# Variants of a minibinder against a phage tail assembly protein

The target is a phage tail assembly protein from Pseudomonadaceae.

Target sequence: MTEHSSKRWEGLSITGELQMGVYYSGLRHKTFTLRVPVAGDLVAAQELHPGAPFQMIMLEVYRRQLLSLGEIPTEAITTELLLGDLTESDLAIIADADAELEKKLAPPSAATPTGDESNTPSSATATG

Starting binder sequence: SSPVDVRKLTEEERRIYETLQRLIEFIYSKPWYEHKRAEVEEALREIEEARRKLKAGGLRTPDVRKVYAQLSILQGEVRRILSLLRARDAAQ

A model of the two together, with the target as the first chain:
Amino acid sequence: MTEHSSKRWEGLSITGELQMGVYYSGLRHKTFTLRVPVAGDLVAAQELHPGAPFQMIMLEVYRRQLLSLGEIPTEAITTELLLGDLTESDLAIIADADAELEKKLAPPSAATPTGDESNTPSSATATG
Amino acid sequence: SSPVDVRKLTEEERRIYETLQRLIEFIYSKPWYEHKRAEVEEALREIEEARRKLKAGGLRTPDVRKVYAQLSILQGEVRRILSLLRARDAAQ
């Protein structure tokens, strides 16, 4: 199951590192892989959390996009785990990685005059 | 986590925080499919400008970093709404 999902999203994902990470089973897990968003992500998140604030909606969207978070089993990467332990700074790192993935996959035929924003090699890394 | 302490924001940072609050209210005033594409595009431009201004100031305090985080998350939702609206328009 997990290997099948990994092959499906090859070349359509981005890897990053959280600053604080998520505590699970005695370890803090920091390395994540986020797949490209699909049309159903926001729709499904809104259906699951009707009337919820935007942080909850987008947390659910990012949960759906997470292919991995450290060595946490995929089924244990729940909205409740993330809501309880993911810091706002780490959520912003995920949000920045998501934005970088969209730019990385944007159509090149748009003839963008500059490519500097696509040159950020680890937009998910906080500071080096 | 703790709410943003507006007393620790400069006047410019406070205006950005107020813009963020207005944009949240705007986006959540109706379902995504009822928004006008042009208004969502403008919201996205406002978010991007706000994020650039805070980054240019170095994200100087924890309260500013919280505002930046919220802008980054809202940007993700606004981009997805815009993508859905663009797909709908292309299909007509």

All structures and changes in binding described here are computational predictions, not experimental observations.

## Helix 3 and the target's acidic residues

The first candidate carries Gln75Arg in the binder's helix 3, and the modelled interaction gets stronger. Gln75 only grazes the target's Ala99, whereas the longer, positively charged arginine forms a salt bridge with the target's Asp96, which probably accounts for the gain. The binder's Ile73 also picks up target Ala92, and its Glu77 gains a hydrogen bond to target Gln46. This candidate becomes the parent sequence, the baseline for further mutations.

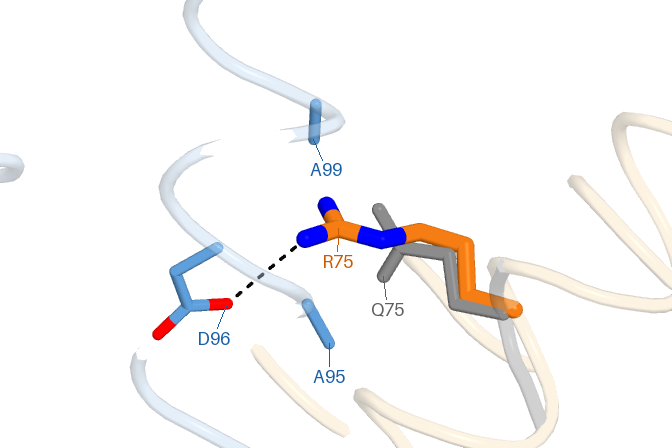
Gln75Arg, with the old side chain in gray, the new one in orange, and target residues Ala95, Asp96 and Ala99 in blue. These views use one predicted model apiece and draw its polar contacts as dashes; the text follows the consensus of the predictions, so the two can differ.

Lys66His, earlier in the same helix, is predicted to be damaging. Histidine hydrogen-bonds to the target's Glu88, which the lysine hardly reaches. However, the binder's Arg75 switches from target Asp96 to Glu102, and its Arg79 comes off target Ala99. These rearrangements may cost more than the new bond returns.

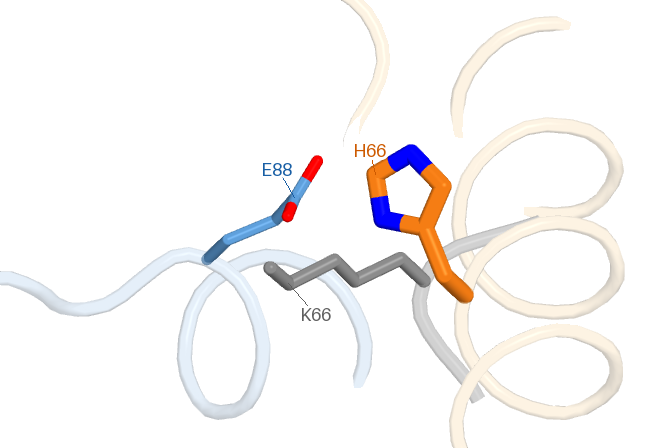
Lys66His beside the target's Glu88.

## The hydrophobic patch and its rim

With Tyr28Gln/Arg80Tyr, the modelled interaction gets much weaker. In the binder's helix 1, Gln28 preserves the tyrosine's packing and backbone hydrogen bond with target Phe54. In helix 3, Arg80 lies across the target's Pro37, Leu42, Met58 and Val61, ending in a hydrogen bond to Gln65 and a salt bridge to Asp98. Tyr80 gives up both polar links and turns toward target Val38 and Asp41, while the binder's Arg75 loses its salt bridge. Position 80 looks the likelier cause, although it is not tested alone.

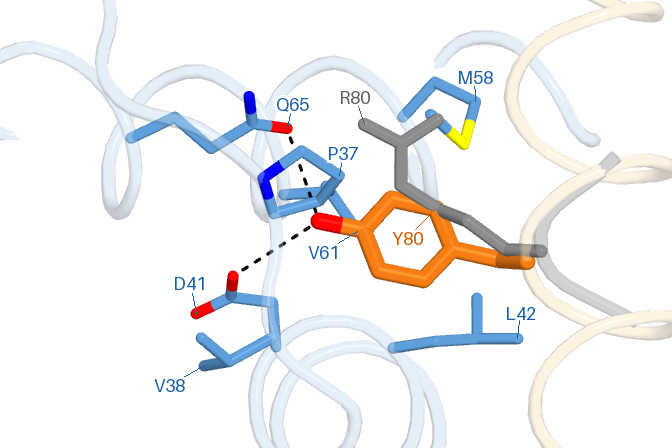
Arg80Tyr among target residues Pro37, Val38, Asp41, Leu42, Met58, Val61 and Gln65.

Tyr28His/Arg52Glu is predicted to be tolerated, without gain. His28 still rests on the target's Phe54 but drops the backbone hydrogen bond. Position 52, in the binder's helix 2, has no lasting contact with the target before or after, which may be why its charge can be reversed.

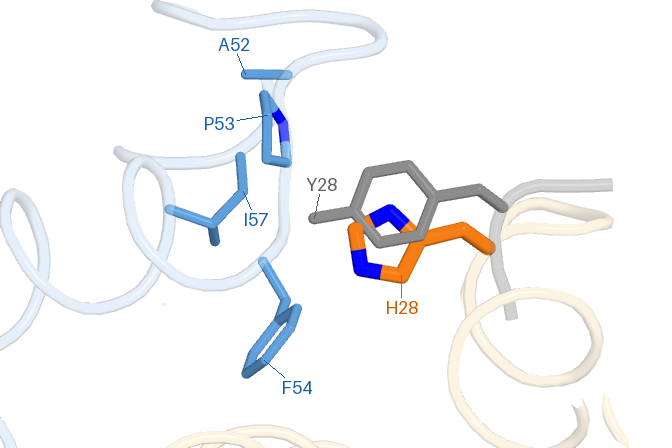
Tyr28His near target residues Ala52, Pro53, Phe54 and Ile57.

The helix 3 pair Gly76Trp/Glu77Phe is predicted to be severely damaging. In the parent sequence, Gly76 sits just against the target's Met58 and Tyr62, while Glu77 contacts target Leu42, Met58 and Gln46. The candidate cannot be placed reliably on the target, so there are no new contacts to interpret. Tryptophan may simply not fit where glycine was, but a contribution from the phenylalanine cannot be excluded.

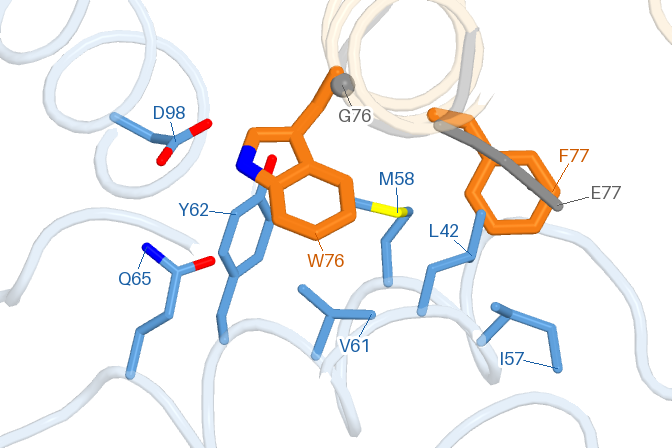
Gly76Trp/Glu77Phe laid onto the parent's pose, with target residues Leu42, Ile57, Met58, Val61, Tyr62, Gln65 and Asp98.

Tyr28Val leaves the modelled interaction essentially unchanged. The short valine loses both the packing and the hydrogen bond with target Phe54, suggesting that these helix 1 contacts contribute little.

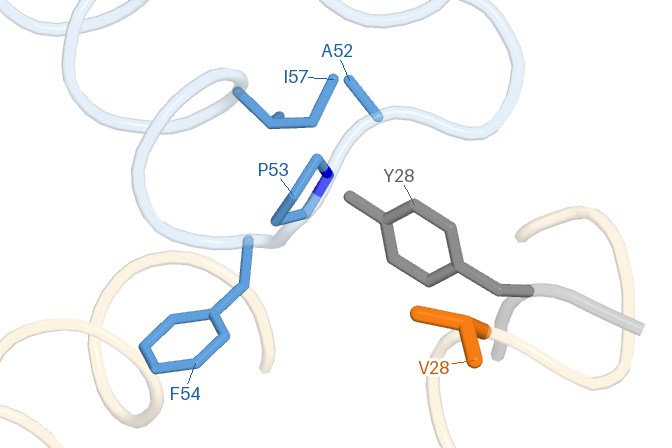
Tyr28Val with the target's Ala52, Pro53, Phe54 and Ile57.

On its own, Tyr28His is also predicted to be tolerated. Again the smaller ring stays on target Phe54 without bonding to its backbone. The agreement with the earlier double mutation implies that Arg52Glu hides no appreciable gain or loss.

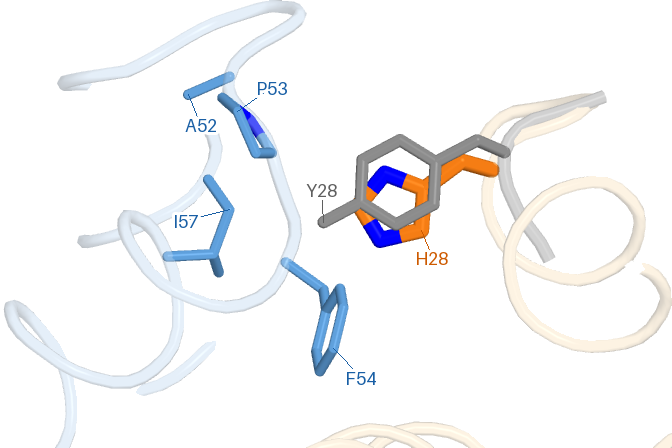
Tyr28His alongside the target's Ala52, Pro53, Phe54 and Ile57.

Ala69Lys/Leu74Ile, both in helix 3, makes the modelled interaction far weaker. Where Ala69 skims the target's Glu88 and Ala92, lysine lies against Ser89 and Ala92 and hydrogen-bonds to the serine. Ile74 loses the leucine's contact with target Phe54, and the whole binder shifts, taking its Ile24 and Gln70 off that ring too. Poorer burial of Phe54 is a plausible explanation, whether the long lysine or the beta-branched isoleucine sets it off.

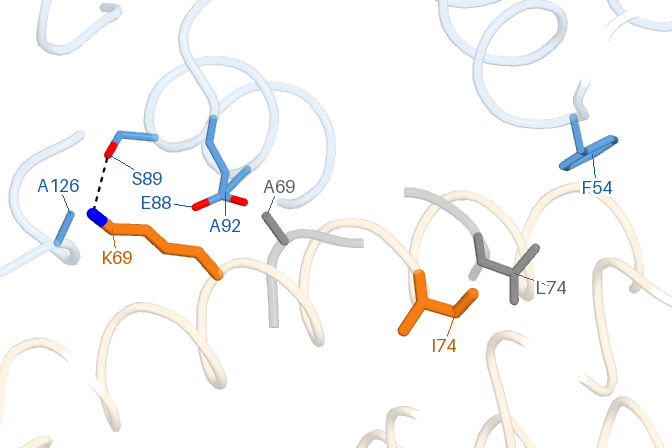
Ala69Lys/Leu74Ile with target residues including Phe54, Glu88, Ser89 and Ala92.

Near the far end of helix 3, Leu84Met is predicted to be damaging. Leucine sits on the target's Ala39, while the more flexible methionine moves to Leu42. The binder also loses the salt bridge from its Arg79 to target Asp98 and the hydrogen bond made by its Tyr28, so leucine may help to seat the helix.

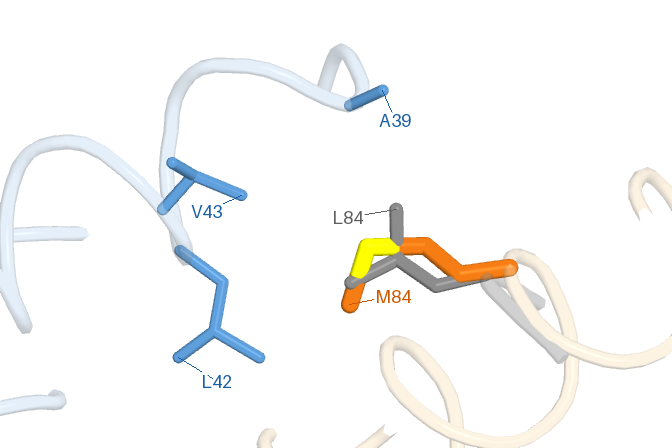
Leu84Met next to target residues Ala39, Leu42 and Val43.

Glu77Tyr/Arg80His is predicted to be advantageous. Tyr77 keeps the glutamate's contacts with target Leu42 and Met58 and its hydrogen bond to Gln46, and extends onto Phe54 and Ile57. A ring with a polar tip should suit this greasy surface better than a carboxylate does. His80 stays on target Pro37, Leu42 and Met58, releases Val61 and Gln65, and holds Asp98 by a hydrogen bond in place of the salt bridge. The credit cannot be divided between the mutations, and both enter the parent sequence alongside Arg75.

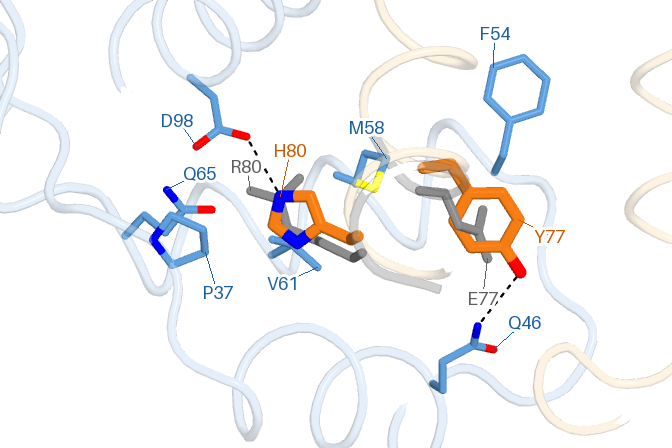
Glu77Tyr/Arg80His amid the target's Pro37, Gln46, Phe54, Met58, Val61, Gln65 and Asp98.

## The binder's loops and the flanks of the interface

The modelled interaction gets much weaker with Trp32His/Arg79Asn. In the loop after helix 1, His32 makes a hydrogen bond to target Gln46, which the tryptophan only brushes. In helix 3, Arg79 lies along the target's Ala99 and forms salt bridges with Asp98 and Glu102, whereas the short, neutral asparagine scarcely reaches Glu102. Losing that charge pairing is the more likely source of the damage.

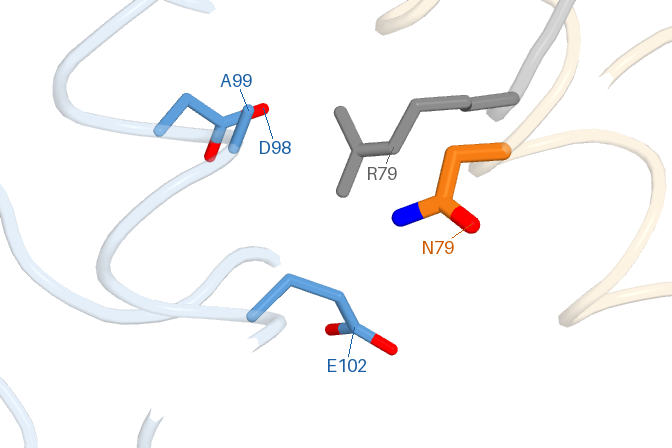
Arg79Asn opposite target residues Asp98, Ala99 and Glu102.

Lys66Tyr is predicted to be damaging. The ring makes fuller contact with target Glu88 than lysine does, while the binder's Tyr28 loses its hydrogen bond to the backbone of target Ala52. These contacts explain little. Since histidine also fares worse here, the lysine's positive charge may help near Glu88 even without a steady salt bridge.

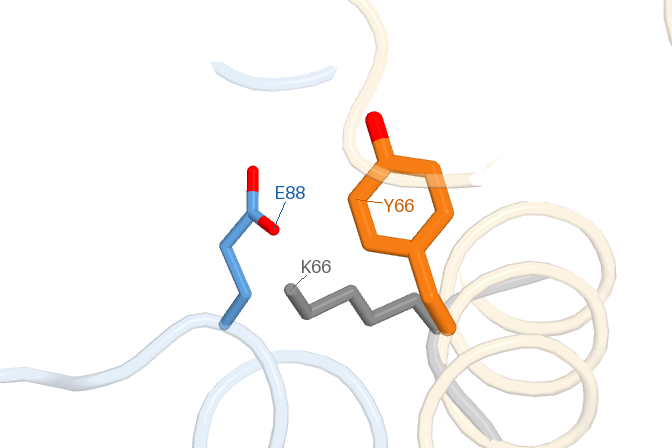
Lys66Tyr beside the target's Glu88.

The prediction for Lys36Pro is that it is tolerated, with no advantage. Neither residue engages the target from this binder loop, which apparently accommodates proline's restricted backbone.

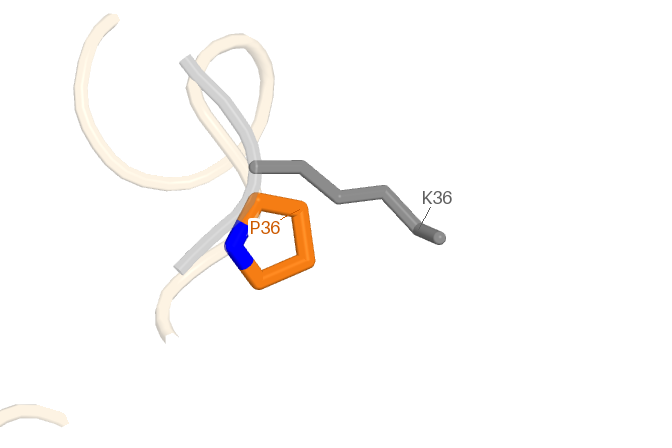
Lys36Pro, with no target residue close enough to be drawn.

After Tyr28Gly, the modelled interaction is about as strong as before. Removing the side chain abolishes its packing on target Pro53 and Phe54 and its hydrogen bonds to the backbone of Ala52 and Phe54. Together with the histidine and valine results, this suggests that a residue can look well connected and still be dispensable.

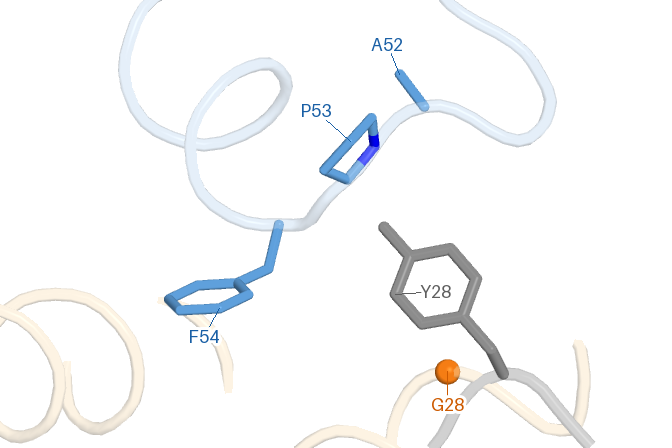
Tyr28Gly by target residues Ala52, Pro53 and Phe54.

Ser1Arg/Ala69Tyr is predicted to be tolerated, and the parent sequence stays as it is. At the binder's N terminus, arginine loses the serine's marginal contact with target Glu88. Tyr69 spreads over the target's Glu88, Ser89 and Ala92, a surface that alanine only skims, without net benefit. Bulk at position 69 therefore seems insufficient to explain the Ala69Lys/Leu74Ile result.

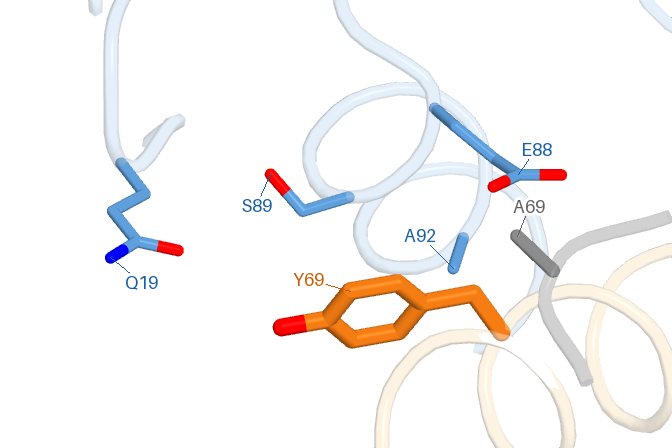
Ala69Tyr with the target's Gln19, Glu88, Ser89 and Ala92.

## The middle of helix 3

Arg75Pro/Arg79Val weakens the modelled interaction sharply. The salt bridges to target Asp96, Asp98 and Glu102 all disappear, leaving proline out of contact and valine just touching Glu102. The binder shifts, and its Ser72 and His80 lose their hydrogen bonds to the same acidic stretch. Proline may also distort the helix, so charge need not be the whole explanation.

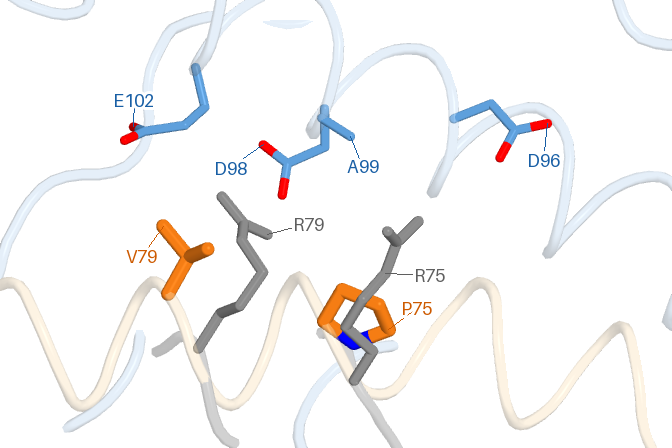
Arg75Pro/Arg79Val facing target residues Asp96, Asp98, Ala99 and Glu102.

Tyr77Arg is predicted to be highly damaging. Tyrosine nestles among the target's Leu42, Phe54, Ile57 and Met58, but with arginine no dependable binding arrangement emerges. The likely reason is the cost of burying a charge in this hydrophobic patch, which also fits the earlier gain when Glu77 is replaced as part of a pair.

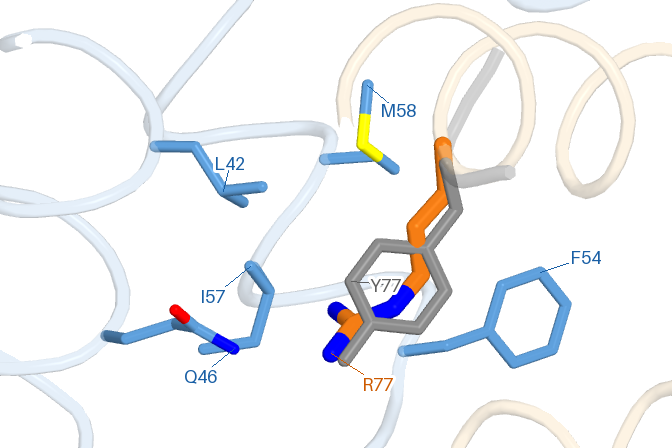
Tyr77Arg with target residues Leu42, Gln46, Phe54, Ile57 and Met58.

With Arg75Leu, the modelled interaction gets weaker. Leucine cannot pair with target Asp96 and finds no other steady partner, and a new hydrogen bond from the binder's Trp32 to target Gln46 does not compensate. Because leucine suits a helix well, the result points to the missing salt bridge.

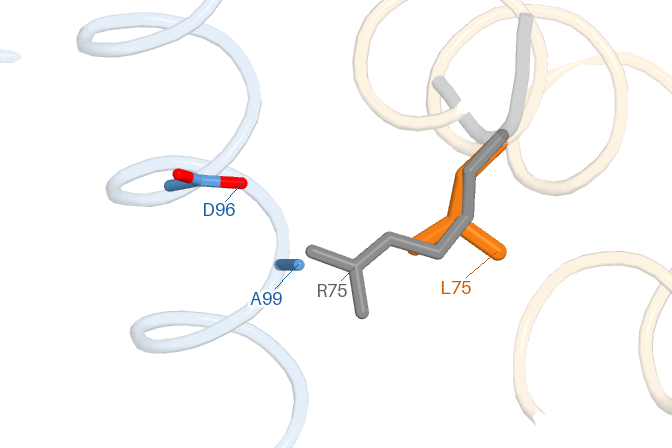
Arg75Leu near the target's Asp96 and Ala99.

## The interface as a whole

The best design carries Gln75Arg/Glu77Tyr/Arg80His. Its modelled interaction is much stronger than that of the starting binder, and its interface is predicted with confidence.

Final binder sequence: SSPVDVRKLTEEERRIYETLQRLIEFIYSKPWYEHKRAEVEEALREIEEARRKLKAGGLRTPDVRKVYAQLSILRGYVRHILSLLRARDAAQ

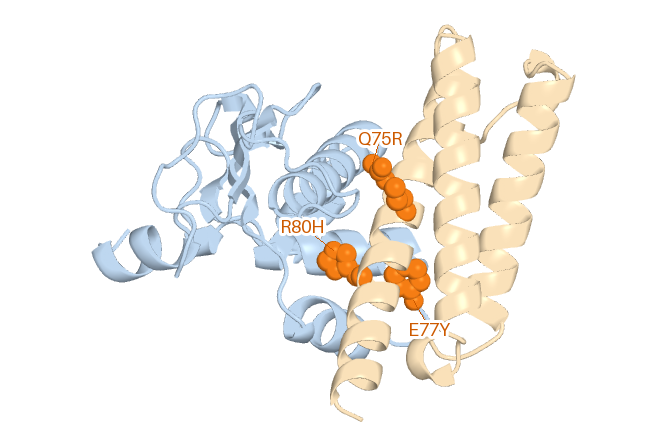
The final complex, with the target in pale blue, the binder in pale orange and the side chains that differ from the start as orange spheres.

The predictions favor a binder whose helix 3 serves both a hydrophobic patch and an acidic stretch. Against the patch, formed by target Leu42, Phe54, Ile57 and Met58, they favor tyrosine at binder position 77, able to pack while bonding to target Gln46. It is paired with histidine at 80, which spans the border between the patch and target Asp98. The binder's aliphatic Ile24, Ile73 and Leu74 cover target Phe54, and leucine is preferred to methionine at position 84.

Against the target's Asp96, Asp98 and Glu102, the predictions favor long, positive side chains: arginines at binder positions 75 and 79, supported by Arg51 and a hydrogen bond from Ser72. Lysine is also worth keeping at 66, near target Glu88. Binder position 28 is permissive, and the mutations tried at 1, 36 and 52 appear to matter little.

The changes to avoid are a charge at 77, loss of the arginines at 75 and 79, and aromatic rings at 66. Tryptophan at 76, phenylalanine at 77, tyrosine at 80, proline at 75, lysine at 69 and isoleucine at 74 also warrant caution, although each is predicted to be damaging only as part of a pair.